Designing a nanobody against ribonuclease VapC

Our target is ribonuclease VapC from Campylobacterota: MILLDTNILIQILKGDKITTDKVESLPESIAISSISAMELYYGAFNKKEVRKIEKFISLFEIIHLSREISTKSIKLIQTYAKSHNLDIPDSLIASTAIVNRCKLLTYNVRDFKYIDGIELS

We start from this nanobody: EVQLVESGGGVVQPGGSLRLSCAASGSDFRLLLMAWYRQAPGKQRELVALIRVFGGPESADSVKGRFTISRVNAKDTVYLQMNSLRPEDTALYYCYMIVLRDGDLDDYWGQGTLVTVSS

None of these binders has been made or tested, so every structure and outcome is computed rather than measured.

We begin with R52D+L105P, which is predicted to strongly disfavor binding when applied to the starting design. The binder's R52, in CDR2, hydrogen-bonds to the backbone of target S58 and rests against L59, while its L105, in CDR3, lies on target K52 and F56. The variant cannot be placed reliably, perhaps because aspartate reverses a charge or proline constrains the loop. The starting design remains our template, the best design so far, on which each round builds.

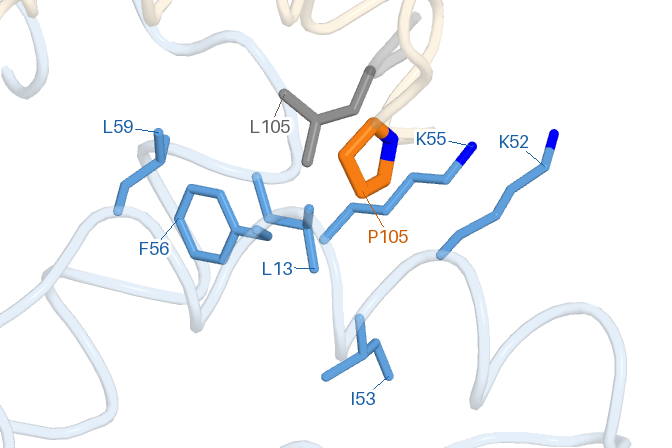
L105P is shown with the old side chain in gray, the new one in orange, and target residues including K52, K55 and F56 in blue. Here and below, any dashes link polar atoms that lie close in one sampled model; the text goes by what most predictions agree on, which may be fewer bonds.

The complex bearing R30T+L105Q is predicted to be far looser than the template's. In CDR1, R30 touches target T20 and forms salt bridges with D21 and E24. No dependable model emerges, but threonine cannot supply that charge, and glutamine makes an oily contact polar. Either could hurt.

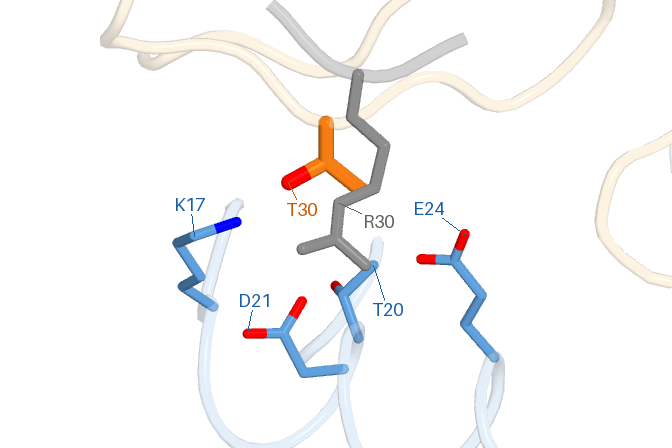
R30T appears beside target K17, T20, D21 and E24.

Versus the template, F54Y+I98V is expected to be the weaker binder. F54, in CDR2, nestles among target V23, E24, I30 and F60, and I98, in CDR3, leans on target K55. The new contacts are uncertain. A hydroxyl may suit that largely nonpolar patch poorly, or valine may offer too little surface.

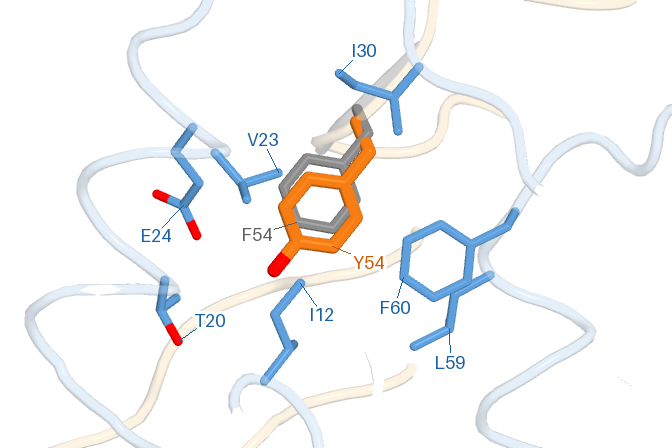
F54Y is drawn among target V23, E24, I30 and F60.

Applied to the template, I98Y+D106Y+D107Y is predicted to disfavor binding heavily. These CDR3 positions all meet target K55: I98 through packing, D106 glancingly, and D107 through a salt bridge. Without a trustworthy structure, we can only suspect the lost negative charge or the bulk of the rings.

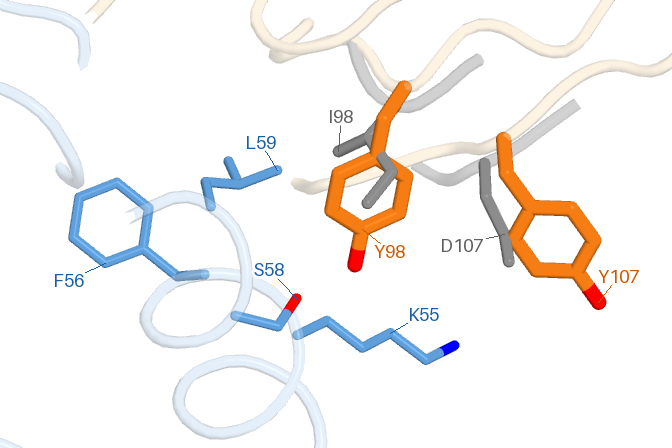
I98Y and D107Y appear with target K55, F56, S58 and L59.

With V53I+L100F, the modelled complex is tighter than the template's. In CDR2, isoleucine rests on target E24 as valine does. In CDR3, L100 only grazes target I12, L13 and G15, whereas F100 settles against G15, although the binder's I98 loses its packing on target K55. Glycine leaves backbone exposed, which may suit a flat ring, but we cannot divide the credit. Both substitutions enter the template.

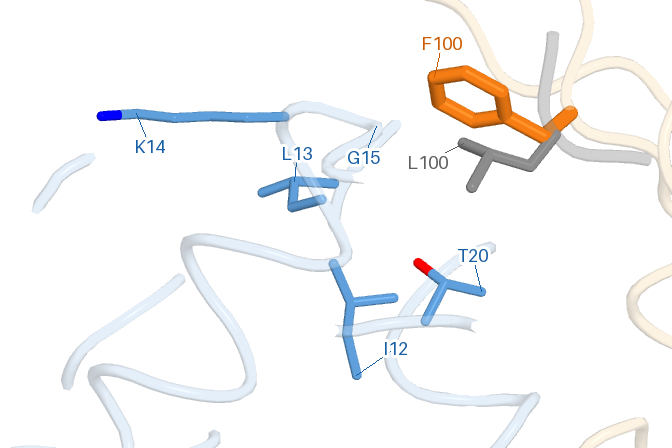
L100F is shown near target I12, L13, K14 and G15.

Against this new template, I53Y+F54A is predicted to bind about equally well. Alanine gives up the ring's broad contact, but stays against target I30 and forms a backbone-to-backbone hydrogen bond with it. Y53 keeps the packing on target E24 and adds hydrogen bonds to the backbone of V23 and E24, and the binder's L31 now reaches E24 too. These gains plausibly offset the missing ring. We keep the template.

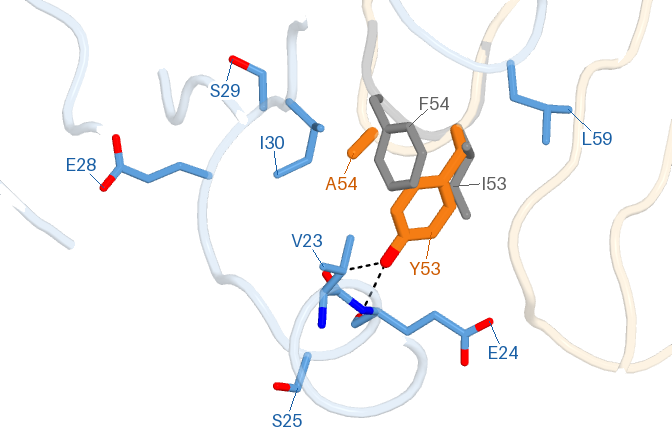
F54A and I53Y appear with target V23, E24 and I30, the old binder laid onto the new pose.

Adding F54I+I98N+G103W is expected to disfavor binding sharply. In the template, F54 fills its nonpolar patch, I98 touches target L59, and the backbone of G103, in CDR3, hydrogen-bonds to target K52. The variant finds no convincing position. Altered packing could be responsible, as could tryptophan's bulk in place of a flexible glycine.

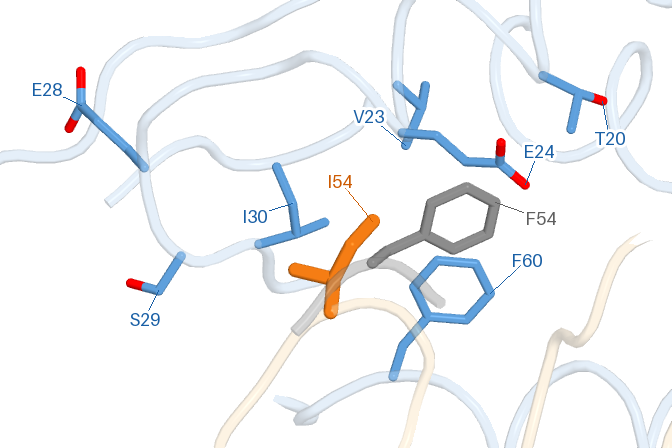
F54I is drawn with target T20, V23, E24, I30 and F60.

The complex carrying L33A+R52K+D107E is predicted to be looser than the template's. In CDR1, A33 nearly loses leucine's contact with target L59. The new lysine lies along target S58, L59 and F60, bonding to the backbone of F60 instead of S58, and E107 preserves the salt bridge to target K55. Elsewhere, binder L31 and I98 gain packing, but F54 slips off target E24 and L105 off target F56. This rearrangement may cost more than it returns.

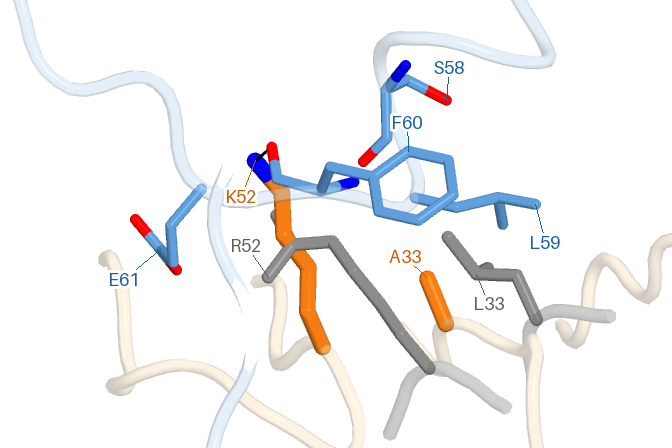
R52K and L33A appear beside target S58, L59, F60 and E61.

Compared with the template, R30I+L32F+R52Y is computed to be a much weaker binder. It removes the charge that pairs with target D21 and E24, enlarges a CDR1 leucine lying on target L59, and replaces the arginine bonded to target S58. Its placement is unresolved, and any of these could matter.

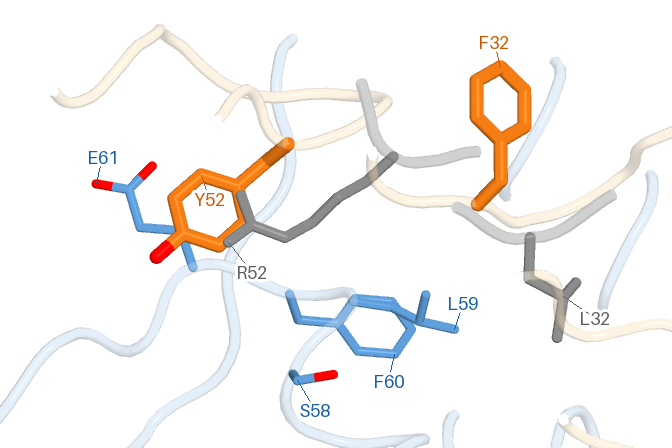
R52Y and L32F are shown with target S58, L59, F60 and E61.

Applied to the template, L33V+R52Y is predicted to disfavor binding greatly. Both original residues press on target L59, and the arginine also meets S58 and F60. The new contacts cannot be trusted, even with binder R30 intact. A rigid ring may be a poor substitute for a flexible, positive side chain.

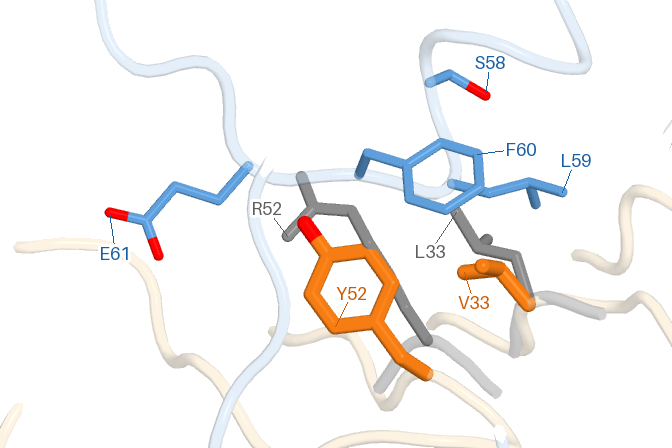
R52Y and L33V appear near target S58, L59 and F60, the variant laid onto the earlier design's pose.

With L33F+G103P+L105F, we expect a far looser complex. Template L33 touches target L59, G103 bonds to target K52, and L105 spans target K52, K55 and F56. No clear binding mode emerges. Proline restricts the backbone and lacks an amide hydrogen, and the rings may crowd sites that accommodate leucine.

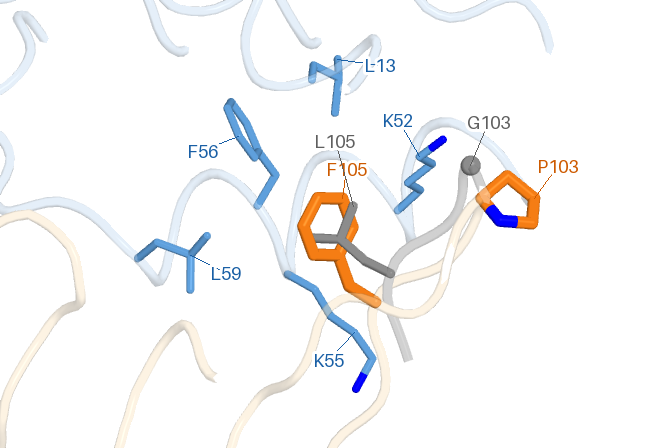
L105F and G103P are drawn with target K52, K55 and F56.

Versus the template, R52K+L105I is predicted to be the stronger binder. Here the lysine keeps arginine's hydrogen bond to target S58 and its packing on L59, while letting go of F60. I105 covers target K52, K55 and F56, just as leucine does. The contacts do not explain the gain, but lysine's earlier showing evidently depends on its companions. We carry both substitutions forward.

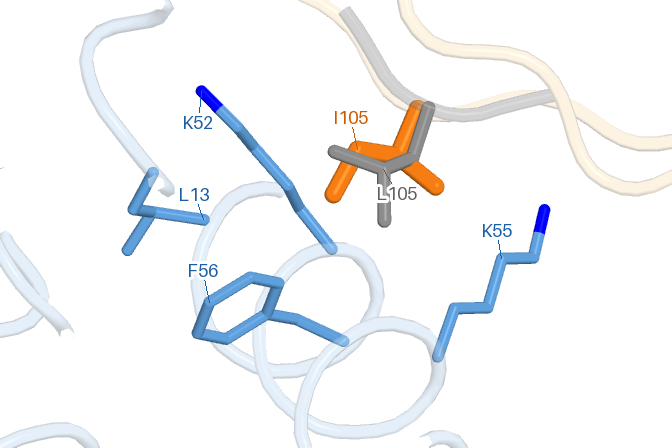
L105I is shown against target L13, K52, K55 and F56.

On this template, R30Y+I53V+I98V is predicted to disfavor binding severely. The valines shorten side chains that rest on target E24 and skim target S58, and tyrosine cannot reproduce arginine's salt bridges to target D21 and E24. The geometry is uncertain, but lost charge would fit every replacement of R30 we have seen.

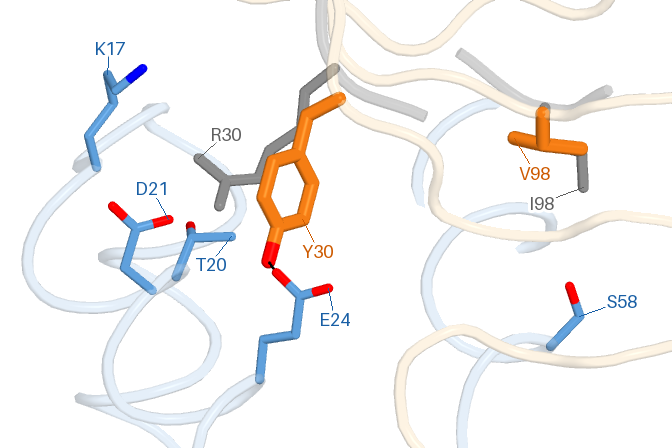
R30Y and I98V appear with target T20, D21, E24 and S58.

The complex bearing K52A+I53Y is computed to be much looser, with no reliable arrangement. Alanine removes the side chain reaching target S58 and L59, while tyrosine replaces the isoleucine on target E24. Suspicion falls on losing the lysine, although the tyrosine, tolerated earlier beside binder A54, might be crowded beside F54.

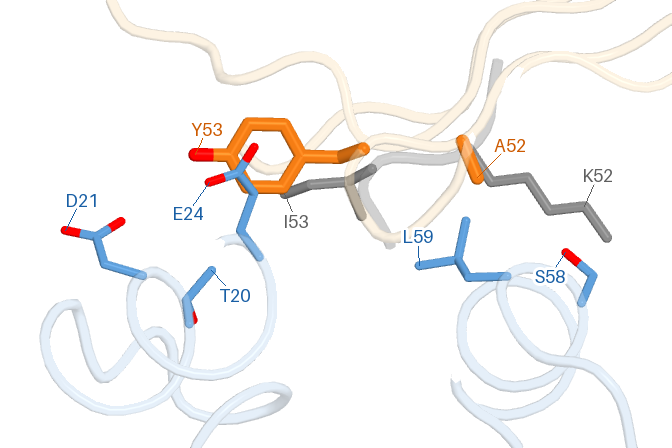
I53Y and K52A are drawn with target D21, E24, S58 and L59.

Relative to the template, L33A+G55S+I98L is expected to be the stronger binder. Where I98 only brushes target S58, L98 lies against target K55, and binder F100 gains contact with target L13. Meanwhile, A33 largely withdraws from target L59, binder D107 loses its salt bridge, and CDR2 position 55 makes no lasting contact before or after. Better CDR3 packing may outweigh those losses. All three substitutions join the template.

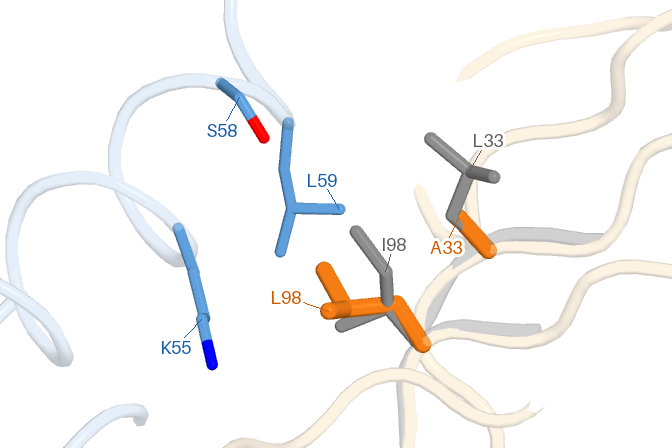
I98L and L33A appear beside target K55, S58 and L59.

Introducing I53K+F54S is predicted to strongly disfavor binding. Template I53 rests on target E24, and F54 on target I12, T20, V23, E24 and F60. The variant cannot be positioned with confidence. Lysine might pair with E24, but polar replacements probably sacrifice too much nonpolar packing.

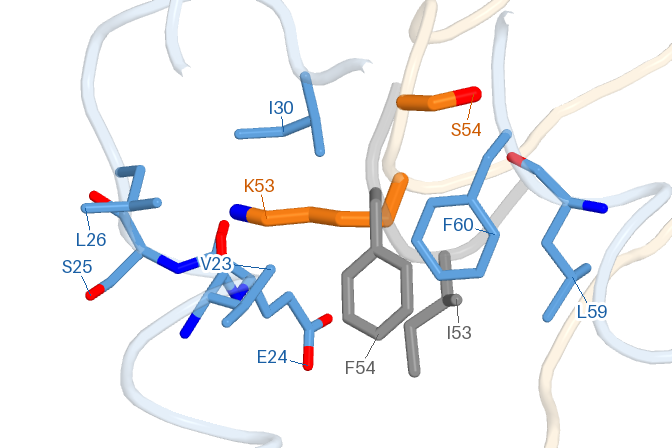
F54S and I53K appear with target V23, E24, I30 and F60, the variant laid onto the earlier design's pose.

With M34S+D106N, the modelled complex is about as tight as the template's. Neither methionine nor serine at CDR1 position 34 steadily engages the target, and residue 106 only skirts target K55 either way, so presumably little is at stake. The template stands.

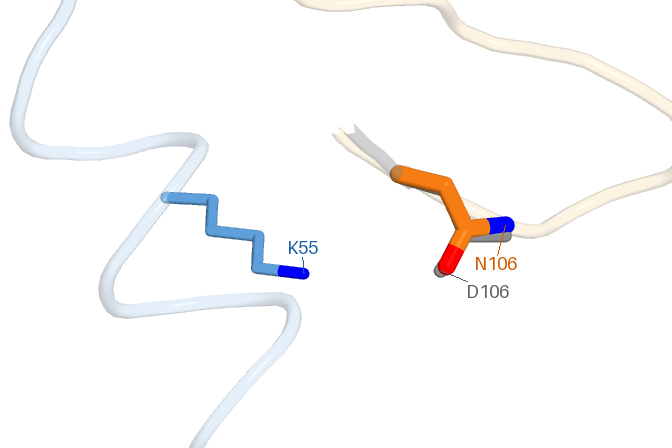
D106N is shown beside target K55.

Versus the template, L31I+D102N+D106N is predicted to be about an equally good binder. Positions 31 in CDR1 and 102 in CDR3 have no persistent target contact in either form, and N106 remains at the fringe of target K55. These acidic charges appear dispensable, and we leave the template unchanged.

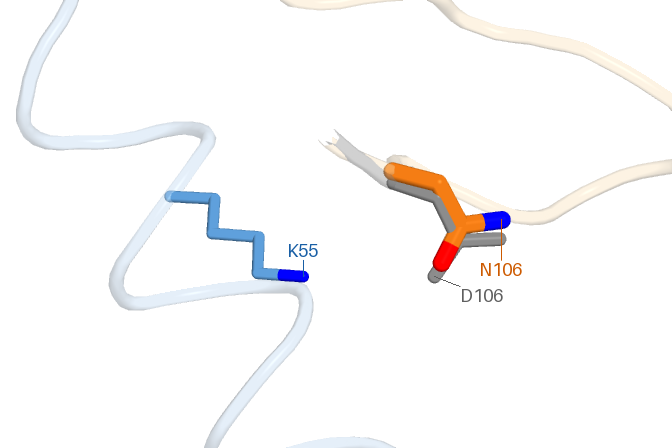
Target K55 is drawn with the binder's D106N substitution.

The best design therefore carries L33A+R52K+V53I+G55S+I98L+L100F+L105I, and is predicted, with a confidently modelled interface, to bind far better than the start: EVQLVESGGGVVQPGGSLRLSCAASGSDFRLLAMAWYRQAPGKQRELVALIKIFSGPESADSVKGRFTISRVNAKDTVYLQMNSLRPEDTALYYCYMLVFRDGDIDDYWGQGTLVTVSS

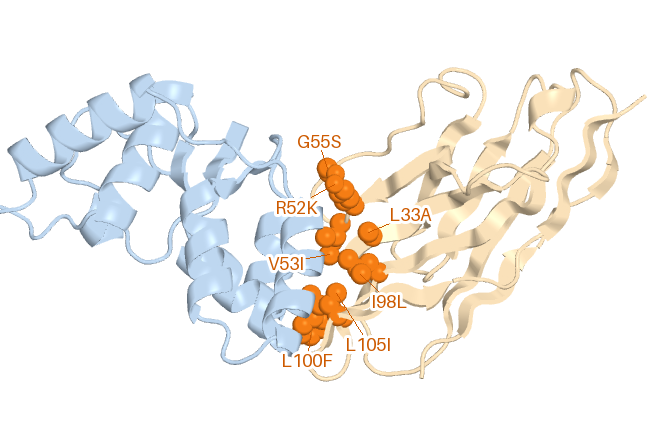
The whole final complex shows the target in pale blue, the binder in pale orange, and side chains that differ from the start as orange spheres.

So what does this target want? At its acidic D21 and E24, the predictions favor positive charge, supplied by binder R30, with framework R71 also pairing with E24. Nearby they favor nonpolar I53 and aromatic F54 on the binder, the ring covering target I12, V23 and F60. At target S58 and L59, they favor a long, positive hydrogen-bond donor at binder position 52, supported by L32, while position 33 can be small. In CDR3, the preferred combination is L98 on target K55, F100 over target L13 and G15, glycine at 103 bonding to target K52, and I105 against target K52, K55 and F56, with a backbone hydrogen bond to K55.

The predictions discourage losing the positive charge at binder position 30 or 52, putting proline or large rings at 103 or 105, and removing the F54 ring without compensating contacts. Since every round changes several residues together, these preferences are best read as belonging to combinations.